# Editing a minibinder against a PilT domain protein

The binder covers a largely helical surface of a PilT domain protein from Bacillota, where nonpolar side chains lie among polar and charged ones. All structures here are models, and the outcomes are predictions drawn from them, not measurements.

Target: MTIADFLKVYKKIGFDTNIFIAVFAQEPIGARVLPIIDAVGNKETHEIWTSVLAFSECSVRPYREANWNALDQVKLMFQMPNLTAYHIDEEIAEEAAKLRAAYNVKMPDALIAATAIVKGADVLLTNDYELSAIREISVVRLDELCQ

Starting binder: MKKKIKLTKEDKKKLKKAYKKAKKLYKTFYPHQDNTEEVYKFVRTFAKLILRKLFGEDIPKEILEYFADEIMEKVLKEVKKELKKKKKKKKKKK

Co-folded model of the target and the binder:
Amino acid sequence: MTIADFLKVYKKIGFDTNIFIAVFAQEPIGARVLPIIDAVGNKETHEIWTSVLAFSECSVRPYREANWNALDQVKLMFQMPNLTAYHIDEEIAEEAAKLRAAYNVKMPDALIAATAIVKGADVLLTNDYELSAIREISVVRLDELCQ
Amino acid sequence: MKKKIKLTKEDKKKLKKAYKKAKKLYKTFYPHQDNTEEVYKFVRTFAKLILRKLFGEDIPKEILEYFADEIMEKVLKEVKKELKKKKKKKKKKK
């Protein structure tokens, strides 16, 4: 699947934490995320939906290392128009429990996937193979996207 | 762009701040990516976010896009200048 085909099919894109990390840590695969961010921020044709948990997880290493430039970049990303970081309410927490019970995914992963499901995202984009087992939402791995 | 926007002293200060942040972000990502066009688009997204924060969420879209283009033009010019200096320095050592 090309990134262009992905963007044609999916409009409200759930982001797992590891997608943000791939960009901020400058992993080679993170380059595949940049056109998606362009579609959200410049073209304004798409949306990123995620959890406040992803903000927390992205911020841990910047705080640990006192890397304020890296923290600034995380904060800027999460302030992007057409990106929504949802709070975890009881409905999302209950869905996460169901996902963990069914698929044995770790609770942080379950909460992020539950957010995408409860809010009605079109797809969950992840770099984690274990999340591909989830059937309640379309799951696409970042390594399945090519340019 | 053909149209020039009249800038106050405060506007110029805001644009300089946005430029500095965008340049730092571009330099962070540029060395690690093969496709510089994608890095440009990425950084431009953040330039617009910074501009909305500094000028207000109600900034007209045409003005926002113009400022973002001006910032990115300056960023690219300065980064190209720095890369030429770096290549010249390596050539002299060999």

The 94-residue binder meets the target with its first two helices and the loop between them. Each variant edits the current lead, the best design so far, and is compared with it.

## 1. Q33F

The binder's loop residue Q33 rests against target A31. What happens if it becomes phenylalanine?

Q33F is expected to enhance affinity and becomes the current lead. The ring reaches target Q26, G30 and L34 as well as A31, probably burying more nonpolar surface where glycine and alanine leave room.

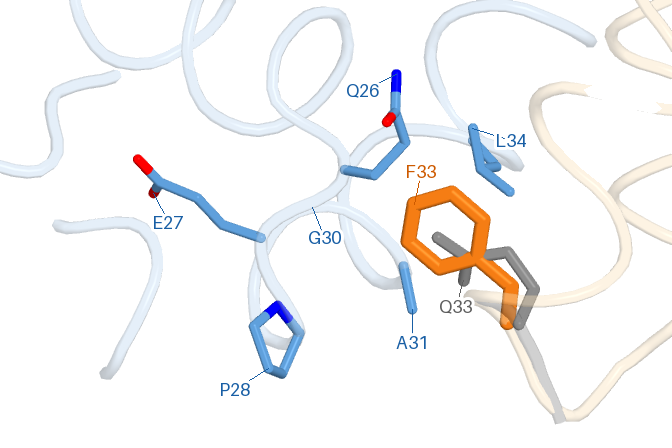
Q33F, with the old side chain gray, the new one orange, and target residues including Q26, G30, A31 and L34 blue. Only one of the repeated predictions is pictured each time, with dashes for its possible hydrogen bonds; the description keeps to bonds found in a majority of the models.

## 2. V39A

Binder V39, in helix 2, only grazes target L34. Can alanine take its place?

The edit is predicted to be severely damaging. A39 makes no lasting target contact, and binder F33 loses target Q26 and G30. Valine may support the binder's shape around the loop.

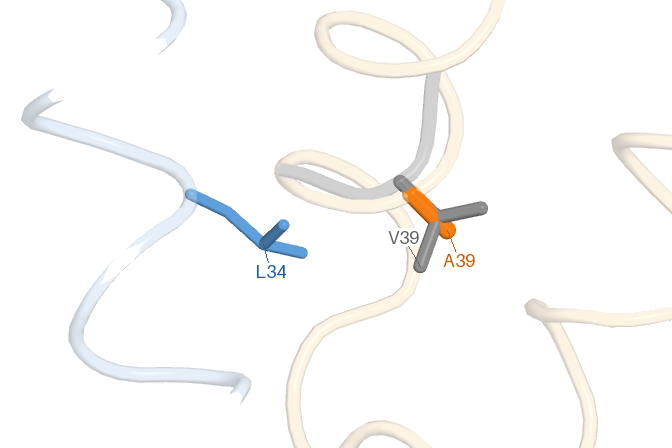
V39A beside target L34.

## 3. F29Y

In helix 1, binder F29 lies against target V23 and Q26. What does adding a hydroxyl do?

F29Y is predicted to be advantageous and joins the current lead. Tyrosine keeps both contacts while adding packing and a hydrogen bond with target Q73, so it seems to suit a partly polar site.

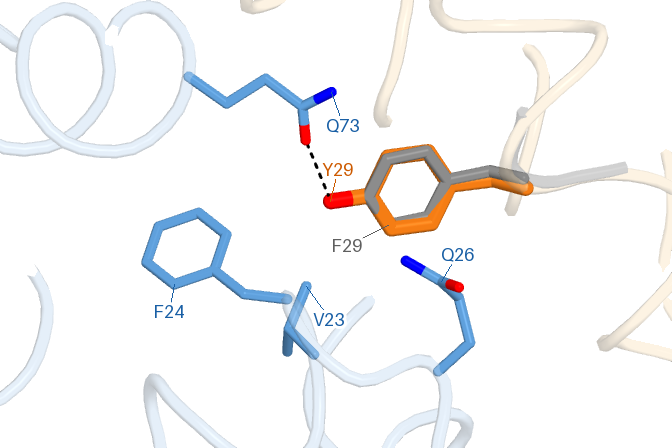
F29Y with target V23, F24, Q26 and Q73.

## 4. K53D

Binder K53 hydrogen-bonds to target Q79. How does a short, acidic aspartate compare?

The model predicts that K53D is tolerated, and the current lead stands. The bond disappears while other polar contacts form elsewhere, suggesting that it is replaceable.

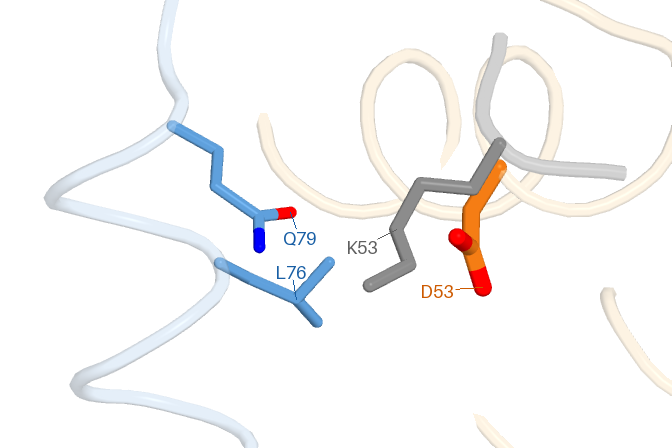
K53D near target L76 and Q79.

## 5. L49I

Binder L49 sits against target L76 and M80. Does moving its branch point, with L49I, matter?

Little change in affinity is expected, and the edit is not kept. Isoleucine touches the same residues, consistent with its similar size and hydrophobicity.

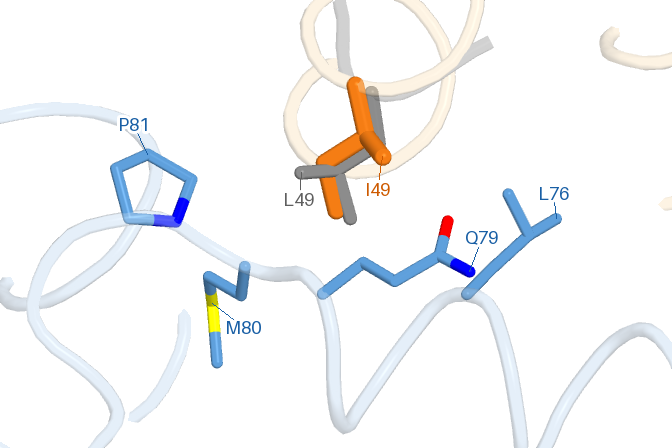
L49I with target L76, Q79, M80 and P81.

## 6. V39A

Binder V39 still brushes target L34. How does alanine fare now that the current lead carries Y29?

Again V39A is expected to reduce affinity sharply. Besides the lost touch on L34, binder F33 leaves target Q26 and binder E38 leaves target P35. The repeated disturbance at F33 suggests an indirect role for valine.

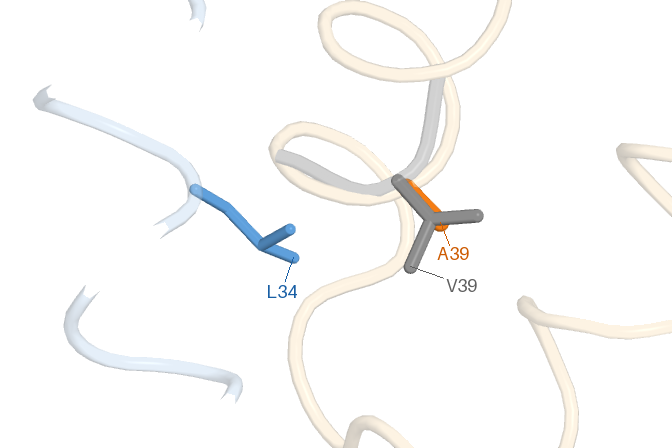
V39A and target L34.

## 7. E38Q

Binder E38 leans on target L34 and P35. What if glutamine removes its charge?

E38Q is predicted to be tolerated, without displacing the current lead. Glutamine keeps both contacts, so the side chain's shape probably matters more than its negative charge.

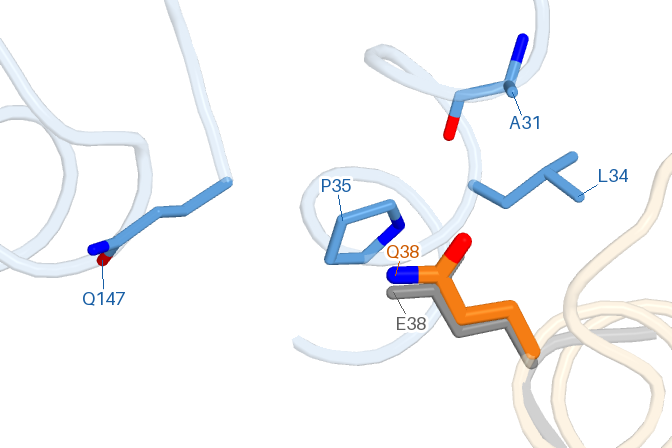
E38Q near target A31, L34 and P35.

## 8. F33Q, T45S, F46L and L49K

Binder F33 covers target Q26, G30, A31 and L34. Binder T45 meets target G41, while binder F46 and L49 share target L76 and reach M77 and M80, respectively. What follows from editing all four?

The combination is predicted to be severely damaging. The model cannot place this binder reliably, so no new contacts can be described. Removing aromatic rings and putting a charge against a nonpolar patch are plausible causes, but their effects cannot be separated.

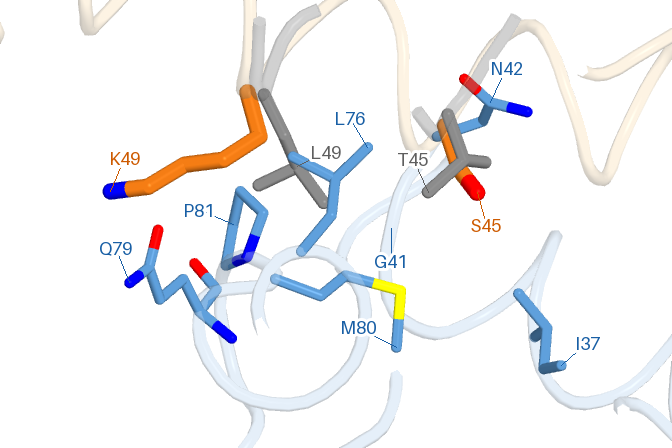
T45S and L49K with target residues including G41, L76 and M80.

## 9. V39M

Binder V39 has only its light touch on target L34. How does the longer methionine behave?

V39M is expected to reduce affinity, though less than alanine does. Methionine also just grazes L34, and binder K41 comes close to the like-charged target K43. With both smaller and larger replacements disfavored, valine's compact shape may be what fits, although the contacts explain little.

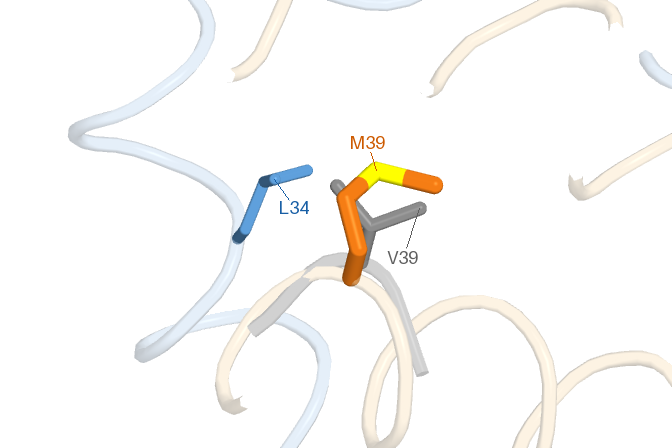
V39M next to target L34.

## 10. Y29L

Binder Y29 contacts target V23, Q26 and Q73, hydrogen-bonding to the last. Can leucine stand in?

Predicted affinity falls. L29 scarcely reaches V23 and Q26 and loses Q73 altogether. The site seems to favor tyrosine's reach and polar tip over hydrophobicity alone.

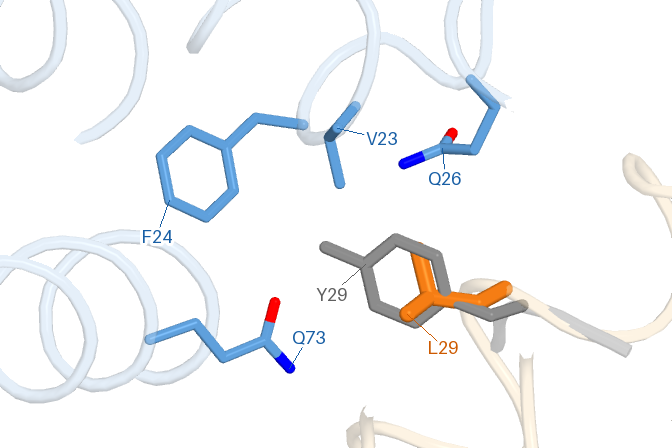
Y29L with target V23, F24, Q26 and Q73.

## 11. K24N, K41M, K48L and K53F

Binder K24 hydrogen-bonds to target N69, and K41 rests on target D38. Binder K48 forms a salt bridge with target E44, and K53 bonds to target Q79. What happens when all four lose their charge?

This variant is expected to reduce affinity greatly. N24 and F53 hold no lasting target contact, and L48 only skims target G41 and N42. M41 stays on D38 and makes a backbone hydrogen bond to N42. The combined loss of polar contacts may be responsible.

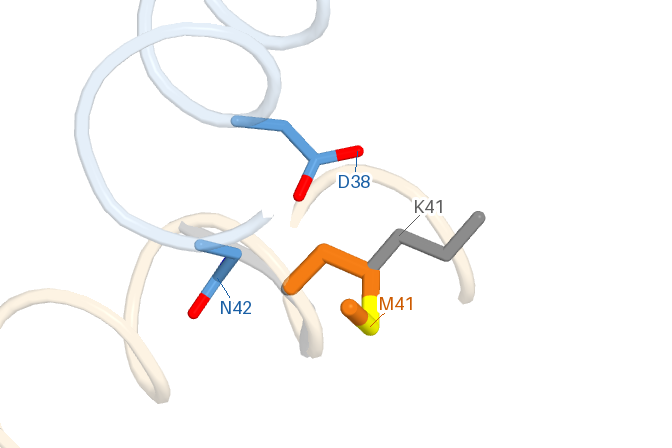
K41M with target D38 and N42.

## 12. E38Q, T45L, L49I and K61A

Binder E38 touches target L34 and P35, and T45 touches target G41. Binder L49 meets target L76 and M80, while K61, in helix 3, brushes target E44. How do these edits work together?

The set is predicted to be advantageous, and all four enter the current lead. L45 extends to target N42 and M80, and I49 adds target Q79 and P81. Q38 keeps its contacts, while A61 has no steady partner. Fuller packing around M80 is a likely reason. E38Q and L49I were neutral alone, but T45L and K61A are never isolated, so no single edit gets the credit.

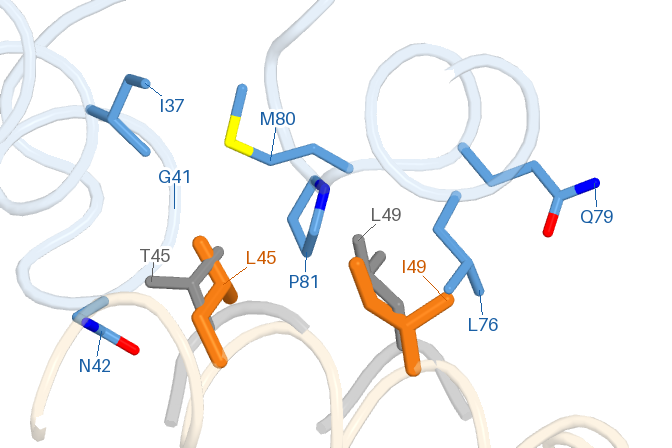
T45L and L49I with target residues including G41, N42, M80 and P81.

## 13. K24R, L25I, F33L and I49F

Binder K24 and L25 lie on target N69 and Q73, respectively. Binder F33 spans target Q26, G30, A31 and L34, and I49 spans target L76, Q79, M80 and P81. What comes of swaps that keep each residue's broad chemistry?

A large drop in affinity is predicted. R24 gains a hydrogen bond to N69 and I25 keeps Q73, but F49 loses Q79 and L33 retains only A31. The loop's shrunken coverage is a plausible contributor.

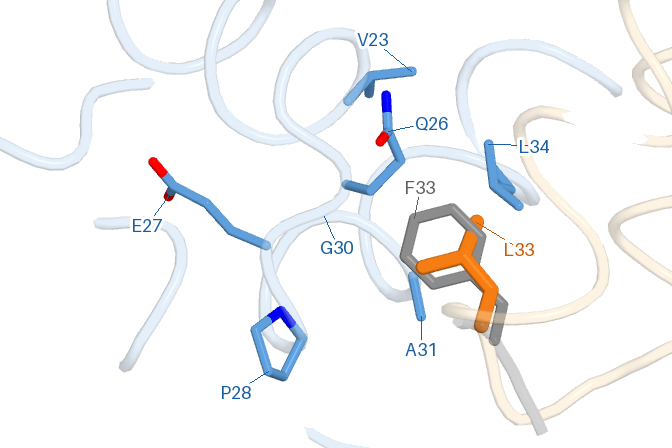
F33L with target residues including Q26, G30, A31 and L34.

## 14. L25I, Y29A, K41E and F46M

Binder L25 and Y29 share target Q73, with Y29 also on target V23 and Q26. Binder K41 makes a backbone hydrogen bond to target N42, and F46 covers target L76 and M77. How does the interface respond?

These edits are expected to reduce affinity. The binder shifts, breaking the salt bridge from its K21 to target D72. I25 keeps Q73, but A29 hardly reaches Q26, E41 just brushes target L34, and M46 trades M77 for Q73. Losing two rings may loosen the fit.

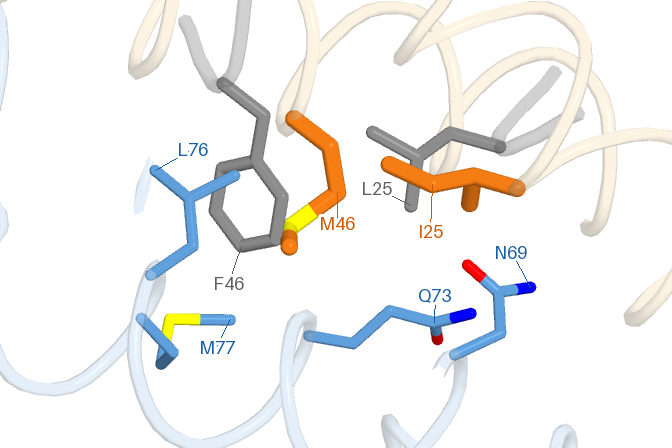
F46M and L25I with target N69, Q73, L76 and M77.

## 15. Y29N, Q38R, L45A and K53I

Binder Y29 spans target V23, Q26 and Q73, and Q38 meets target L34 and P35. Binder L45 covers target G41, N42 and M80, while K53 bonds to target Q79. What do these replacements bring?

Together they are predicted to be highly damaging. In a shifted pose, N29 hydrogen-bonds to Q26, R38 moves to target P28, A45 grazes L34, and I53 lies on target L76 and Q79. The smaller residues at 29 and 45 may no longer hold the binder in position.

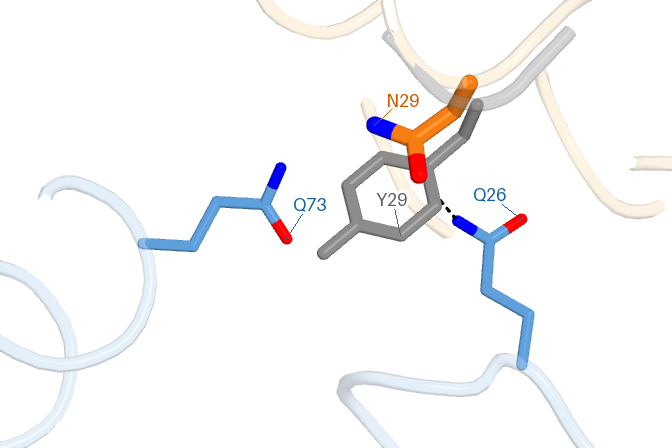
Y29N with target Q26 and Q73, the old binder laid onto the new pose.

## 16. F33L, K41Y, F42Y and K48L

Binder F33 covers target Q26, G30, A31 and L34, and F42 nestles among target V23, L34, I37 and M77. Binder K41 bonds through the backbone to target N42, which K48 brushes. What is the effect of this set?

It is expected to reduce affinity sharply. The binder shifts, L33 keeps only A31, Y42 loses I37, and L48 has no stable contact, though Y41 retains the backbone bond. A hydroxyl may fit poorly in the nonpolar site at 42, but the other edits could also be responsible.

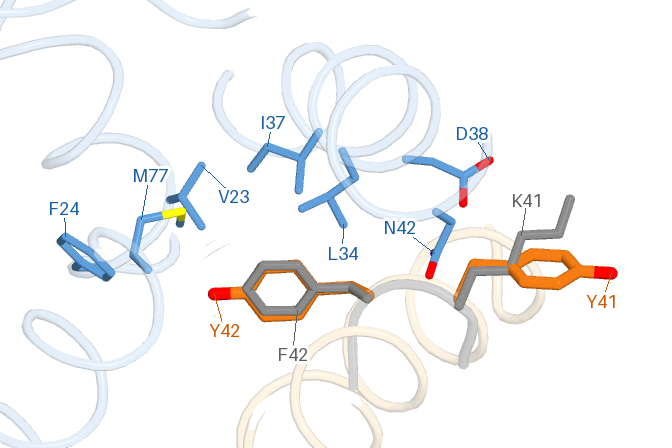
F42Y and K41Y with target residues including V23, L34, I37, N42 and M77.

## What this target wants

The best design is variant 12, carrying F29Y, Q33F, E38Q, T45L, L49I and K61A. Its interface is modeled with confidence, and its predicted affinity is far above that of the start.

Final binder: MKKKIKLTKEDKKKLKKAYKKAKKLYKTYYPHFDNTEQVYKFVRLFAKIILRKLFGEDIPAEILEYFADEIMEKVLKEVKKELKKKKKKKKKKK

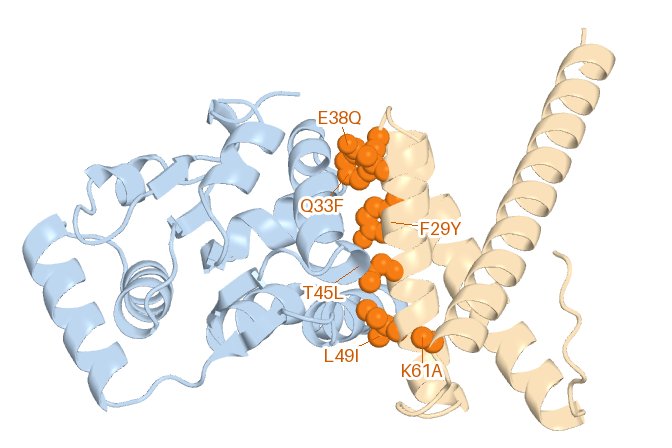
The final complex, with the target pale blue, the binder pale orange, and side chains that differ from the start as orange spheres.

The predictions most directly favor phenylalanine at binder position 33, over target G30, A31 and L34, and tyrosine at 29, bonding to target Q73. They also favor valine at 39, despite its slight contact.

Helix 2 supplies the nonpolar core, with F42 and F46 against target V23, L34, I37, L76 and M77, and L45 and I49 around target M80. Support for F42, L45 and F46 comes only from contacts and combined edits. Position 49 accepts leucine or isoleucine, 38 accepts glutamate or glutamine, and 53 tolerates aspartate.

The predictions argue against shrinking the rings at 29 and 33 or resizing V39. More tentatively, they disfavor adding polarity to the core or stripping several bordering lysines at once.